A groove lined with leucine, valine and alanine offers a binder plenty of nonpolar surface to bury but few polar groups by which to set its position. The site on this MerR family DNA-binding transcriptional regulator posed that problem: a partner had to match a long, mostly helical hydrophobic surface while accommodating the charged side chains and exposed backbone along its edges.

The target sequence was: MRITEAAKRLGMSPRMLRYREALGLLPPVREQGAHRRFGPEELAAVAQGVELEKRFDVSPAELAFALRVLSEPAVAAAVRDLGVRIGRIQVPRRALDFEKEKALRLLRPSGGAQQAGARDRPRPGRA

The starting design, a 65-residue minibinder of three helices, was: MKKKKELKKLEKKFDRIIEVVLAAIEYLIITGQFSAEELKEMFKEIFGEDFLEAFEKVLKKIKKQ

All structures and binding effects described here were predicted by computation, and none was measured.

In the starting model, the binder's first helix made most of the interface. Its F14 lay against target L82, G83, I86, R88 and I89, its middle covered the surface around target A66 and L70, and its Y27 reached target G49 and L52. The second helix contributed M42, I46 and F47 alongside. Each round applied one or more mutations to the parent, meaning the best design up to that point.

The first round tested E11Y, at a first-helix glutamate that only grazed target I86 and R88. The variant was expected to bind about as well as the parent, which was retained. The tyrosine ring did settle against both target residues, but extra contact at this edge apparently added little.

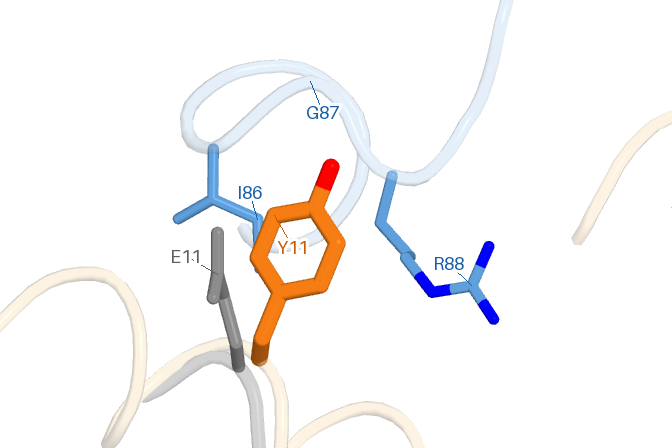
E11Y beside target I86, G87 and R88, with the old side chain in gray, the new one in orange and target residues in blue. Dashes in these pictures mark polar contacts in a single prediction; some don't hold up in repeat predictions, and the text doesn't count them.

Round two combined V21Y/Q33R/K61L. Binder V21 had nestled among target A66, V69 and L70, the loop residue Q33 had touched target P28, and K61 on the third helix had stood near the like-charged target R55. According to the model, the combination greatly decreased binding, and it was dropped. The variant could not be placed reliably on the target. A tyrosine may have been too large for the valine's niche, although the three effects could not be separated.

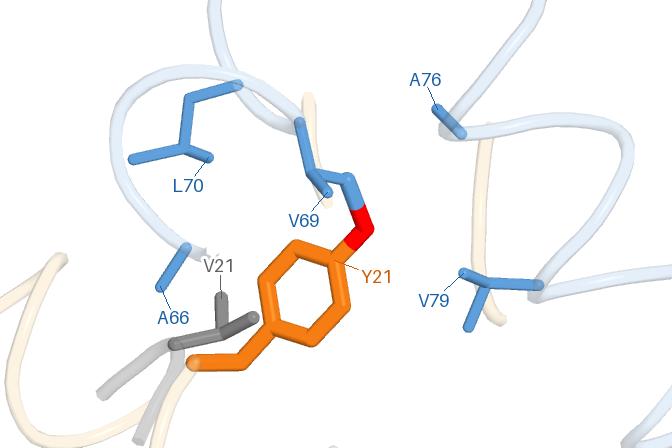
V21Y with target A66, V69, L70, A76 and V79.

Round three made I46S in the second helix, where isoleucine had rested on target V69 and A76. Next to the parent, the variant was predicted to bind worse and was set aside. Serine only skimmed target A76, R80 and I89. The likely cost was lost hydrophobic burial, which new contacts from binder E11 and F47 did not repay.

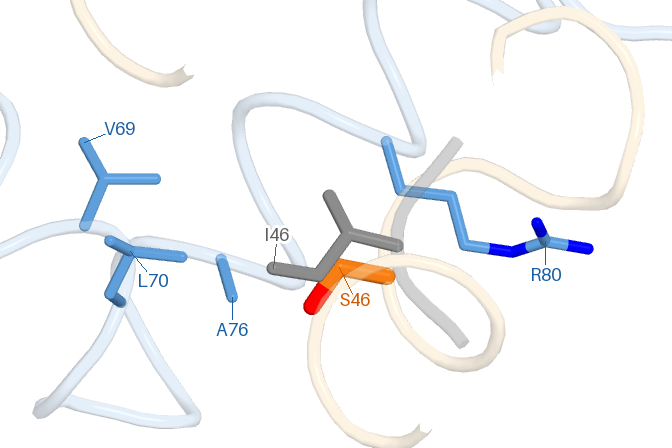
I46S with target V69, L70, A76 and R80.

In round four, I30S/K44D replaced a first-helix isoleucine lying against target Q48 and a second-helix lysine with no lasting target contact. The pair left the binder's modelled hold much as it was, and the parent stayed. Serine scarcely reached target Q48, and the aspartate made no steady contact, suggesting that neither position bore much load.

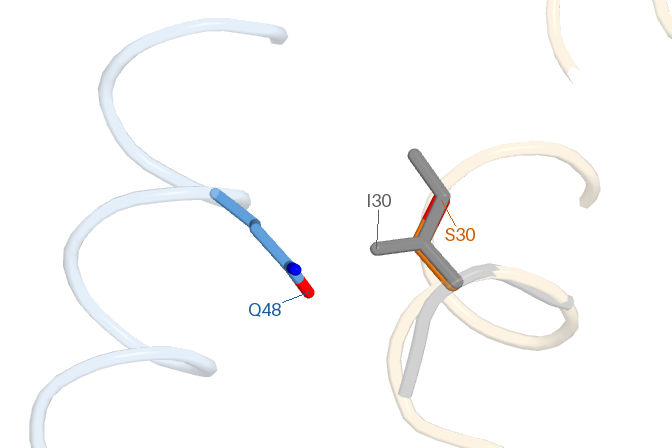
I30S beside target Q48.

Round five introduced F14A/R16H/L28F along the first helix. Binder F14 had covered the patch around target I86, and L28 had touched target L67. Binder R16 had paired with target E62, leaned on V58 and hydrogen-bonded to the backbone of D57. Far weaker binding than the parent's was predicted, and the variant was discarded. No dependable bound arrangement emerged. Removing the broadly packed ring of F14 was a plausible cause, but either accompanying mutation could have contributed.

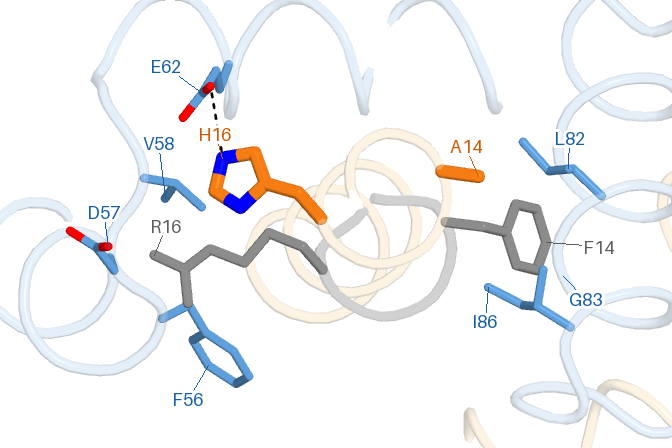
F14A and R16H with target F56, D57, V58, E62, L82, G83 and I86.

Round six tested K61H alone, at the lysine whose positive charge lay close to target R55. In the structural model, the mutation increased binding, and the variant became the parent. Histidine both hydrogen-bonded to the arginine and lay against it. Being mostly uncharged at neutral pH, it probably relieved a repulsion while offering a ring and an acceptor to the guanidinium group.

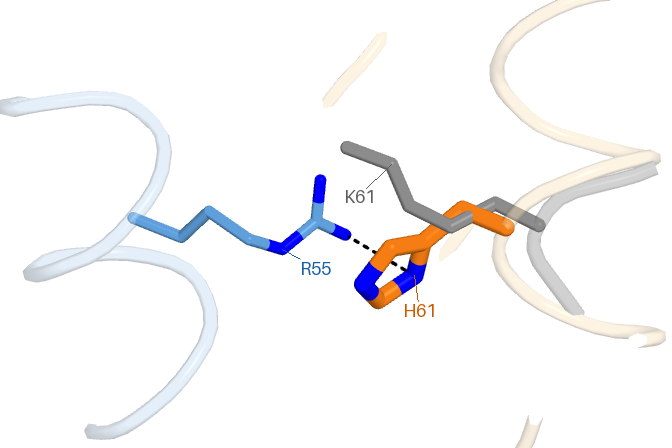
K61H beside target R55.

Round seven brought L10I/E11Q. Binder L10 had touched target L82 and I86, while E11, in this parent, formed a salt bridge with target R88. The variant and the parent were computed to bind about equally well, so neither mutation was kept. Isoleucine held only target I86, and glutamine hydrogen-bonded to that residue's backbone while touching it and R88. One set of edge contacts seemed to have been traded for another of similar worth.

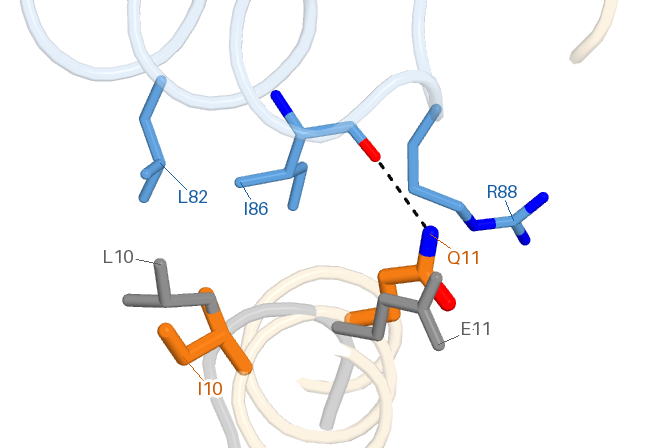
L10I and E11Q with target L82, I86 and R88.

Round eight applied L7K/R16N/Y27I. Binder L7 had rested on target I86, and R16 had engaged target D57 and E62. Binder Y27 had lain against target G49, L52 and L67, with a hydrogen bond to the backbone of L25. The mutations left the predicted hold far looser and were rejected. Lysine hardly reached target I86, and asparagine found no steady partner. Isoleucine touched target G49, L52 and L63 but lacked the hydrogen bond. Losses at three separate points along the helix may have added up.

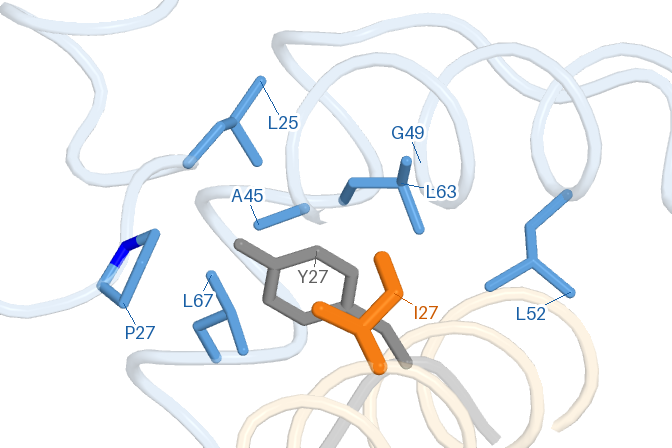
Y27I with target L25, P27, A45, G49, L52, L63 and L67.

In round nine, Y27W/E45Y changed that same tyrosine and a second-helix glutamate that had made a backbone hydrogen bond with target R80. The variant was expected to bind more strongly than the parent and took its place. Tryptophan spread across target L25, L26, Q48, L52 and L67 and hydrogen-bonded to the backbone of A45, while the new tyrosine lay against target R80 and kept a hydrogen bond to it. The indole plausibly suited a nonpolar pocket with a backbone acceptor, though either ring could have supplied the gain.

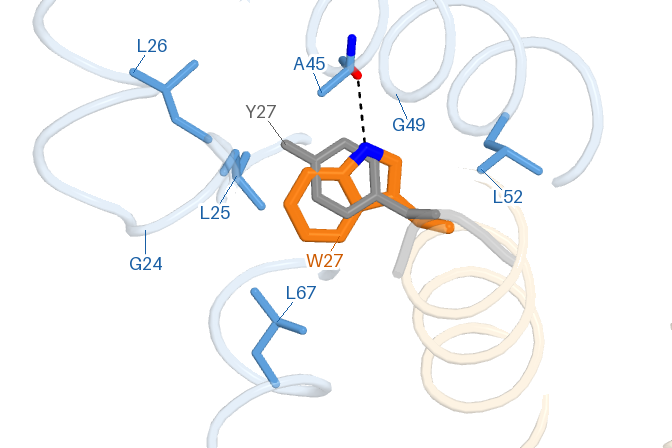
Y27W with target G24, L25, L26, A45, G49, L52 and L67.

Round ten made I46V, at an isoleucine then touching target V69, A76 and V79. According to the model, binding was essentially unaffected, and the parent stood. Valine reached the same target residues. Taken with the earlier serine, this suggested that the position needed a branched nonpolar group but could spare one carbon.

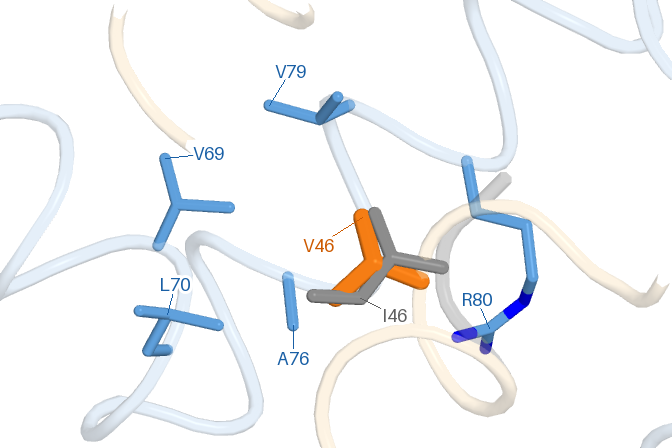
I46V with target V69, L70, A76, V79 and R80.

Round eleven tested E26R/D50P. Binder E26 had leaned on target L52 and formed a salt bridge with R55, whereas D50 of the third helix had only brushed target Q90. Next to the parent, the variant bound worse in the prediction and was not kept. Arginine touched target L52 and F56, and proline made no steady contact. Reversing the charge beside target R55 was the likeliest penalty, although proline might also have disturbed its helix.

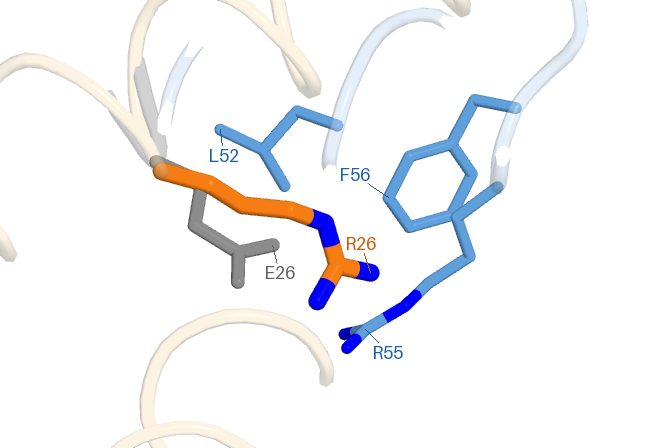
E26R with target L52, R55 and F56.

Round twelve combined L22K/L28D/F51L. Binder L22 had grazed target F56, L28 had rested on target L67, and F51 of the third helix had touched target I89. The computed hold became far looser, and the parent remained. Lysine lay against target F56, but the other two new residues lost steady contact, and binder W27 gave up its hydrogen bond to target A45. A carboxylate facing a leucine may have unsettled the neighboring tryptophan, though the other mutations could not be excluded as causes.

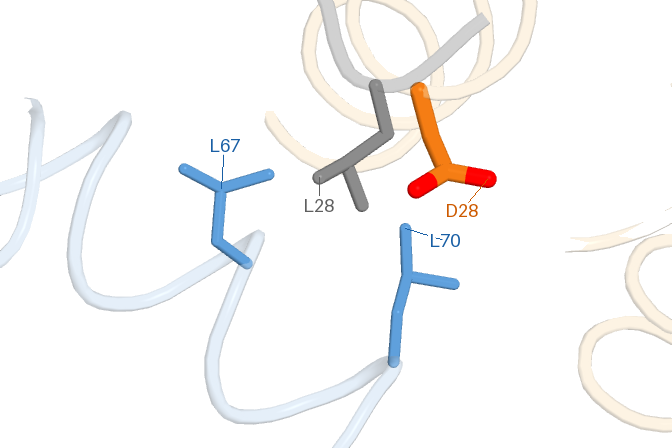
L28D with target L67 and L70.

Round thirteen introduced E11N/E19K/F34R. Binder E11 had lain against target R88, E19 had scarcely reached target F56, and the loop residue F34 had lacked a steady target partner. Stronger binding was predicted, and all three mutations passed into a new parent. Asparagine hydrogen-bonded to target R88, lysine lay along target F56 and V58 and bonded to the backbone of F56, and arginine bonded to the backbone of target L70. Long donor side chains reaching exposed carbonyls offered a reasonable explanation, but no single mutation could be credited.

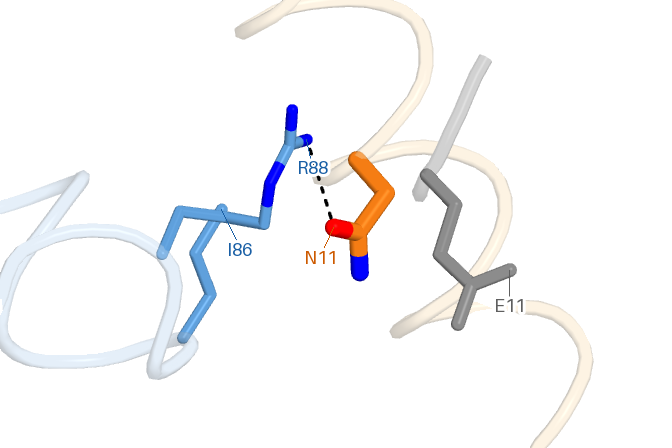
E11N with target I86 and R88.

Round fourteen made L22Y, at the first-helix leucine that only brushed target F56. According to the model, the mutation decreased binding sharply, and it was discarded. Tyrosine made fuller contact with target F56, while binder H61 lost its hydrogen bond to target R55. These changes hardly explained so large a loss, though the ring may have disrupted packing between the binder's own helices.

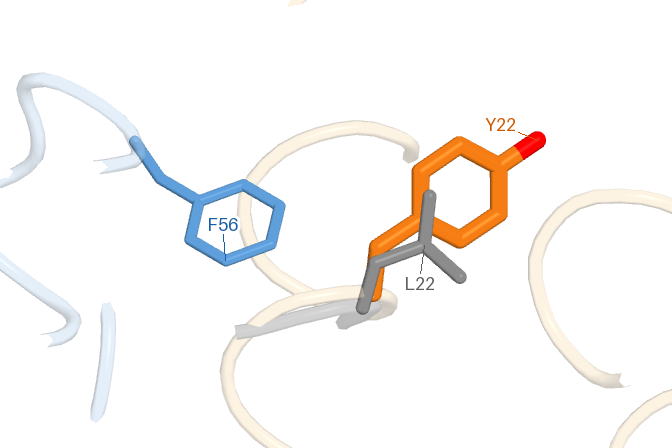
L22Y beside target F56.

Round fifteen tested V20H, where the first-helix valine had sat against target V58, E62 and A66. The variant was predicted to bind about as well as the parent, which was kept. Histidine still touched target V58 and E62, but binder R16 lost both its salt bridge and its backbone hydrogen bond. Either those links were worth little or the histidine compensated for them.

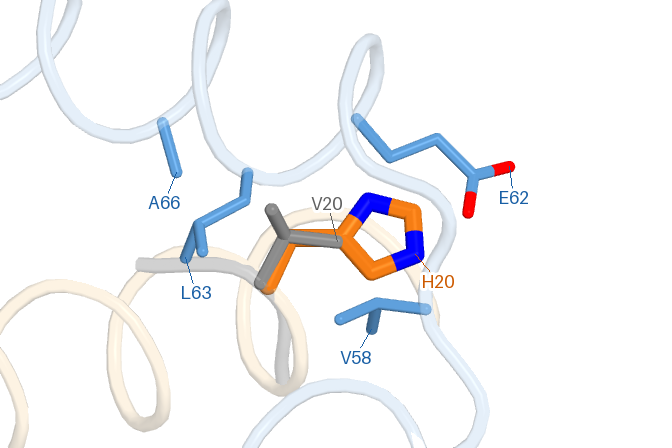
V20H with target V58, E62, L63 and A66.

In round sixteen, N11E/I30V replaced the asparagine bonded to target R88 and the isoleucine against target Q48. The pair left the modelled hold about as it was and was not adopted. Glutamate touched target R88 without the hydrogen bond, and valine still met target Q48. This implied that the gain in round thirteen had owed more to E19K, F34R or both.

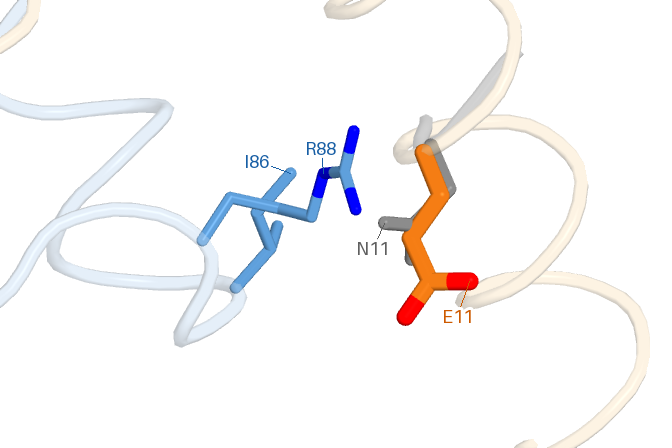
N11E with target I86 and R88.

The best design overall was the parent established in round thirteen. It carried E11N/E19K/Y27W/F34R/E45Y/K61H, had a confidently modelled interface, and was predicted to bind far better than the starting design.

Its sequence was: MKKKKELKKLNKKFDRIIKVVLAAIEWLIITGQRSAEELKEMFKYIFGEDFLEAFEKVLKHIKKQ

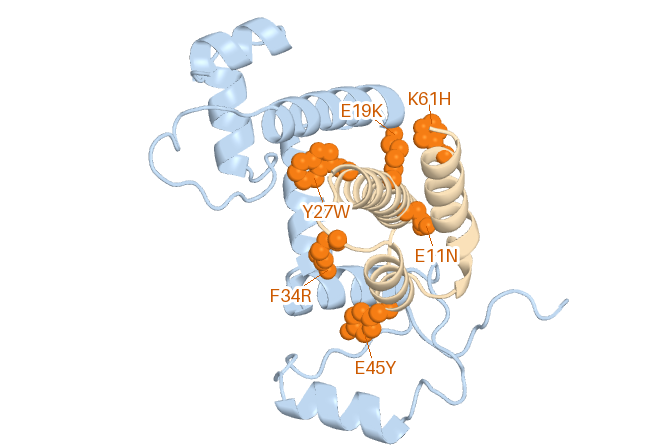
The final complex, with the target in pale blue, the binder in pale orange and the side chains that differ from the start as orange spheres.

For this target, the predictions favored a continuous nonpolar face with an aromatic residue toward each end: binder F14 on the patch around target I86, and W27 in the pocket by target L25 and L52, where it also donated a hydrogen bond. Compact aliphatic residues at binder positions 21, 28 and 46 covered the surface around target A66, L67 and V69. Of these five positions, only 46 was varied alone, and there isoleucine or valine served. Around that face, the favored designs complemented target R55 with a glutamate at binder position 26 and a histidine at 61, laid a tyrosine at 45 against target R80, and reached the target backbone with long basic side chains at 19 and 34. Binder positions 10, 11, 20 and 30 tolerated the substitutions tried.

The predictions disfavored serine at binder position 46, tyrosine in place of leucine at 22, and positive charge near target R55. On the less certain evidence of combined mutations, they also argued against a bulky ring at 21, a carboxylate at 28, and removal of the aromatic side chains at 14 and 27.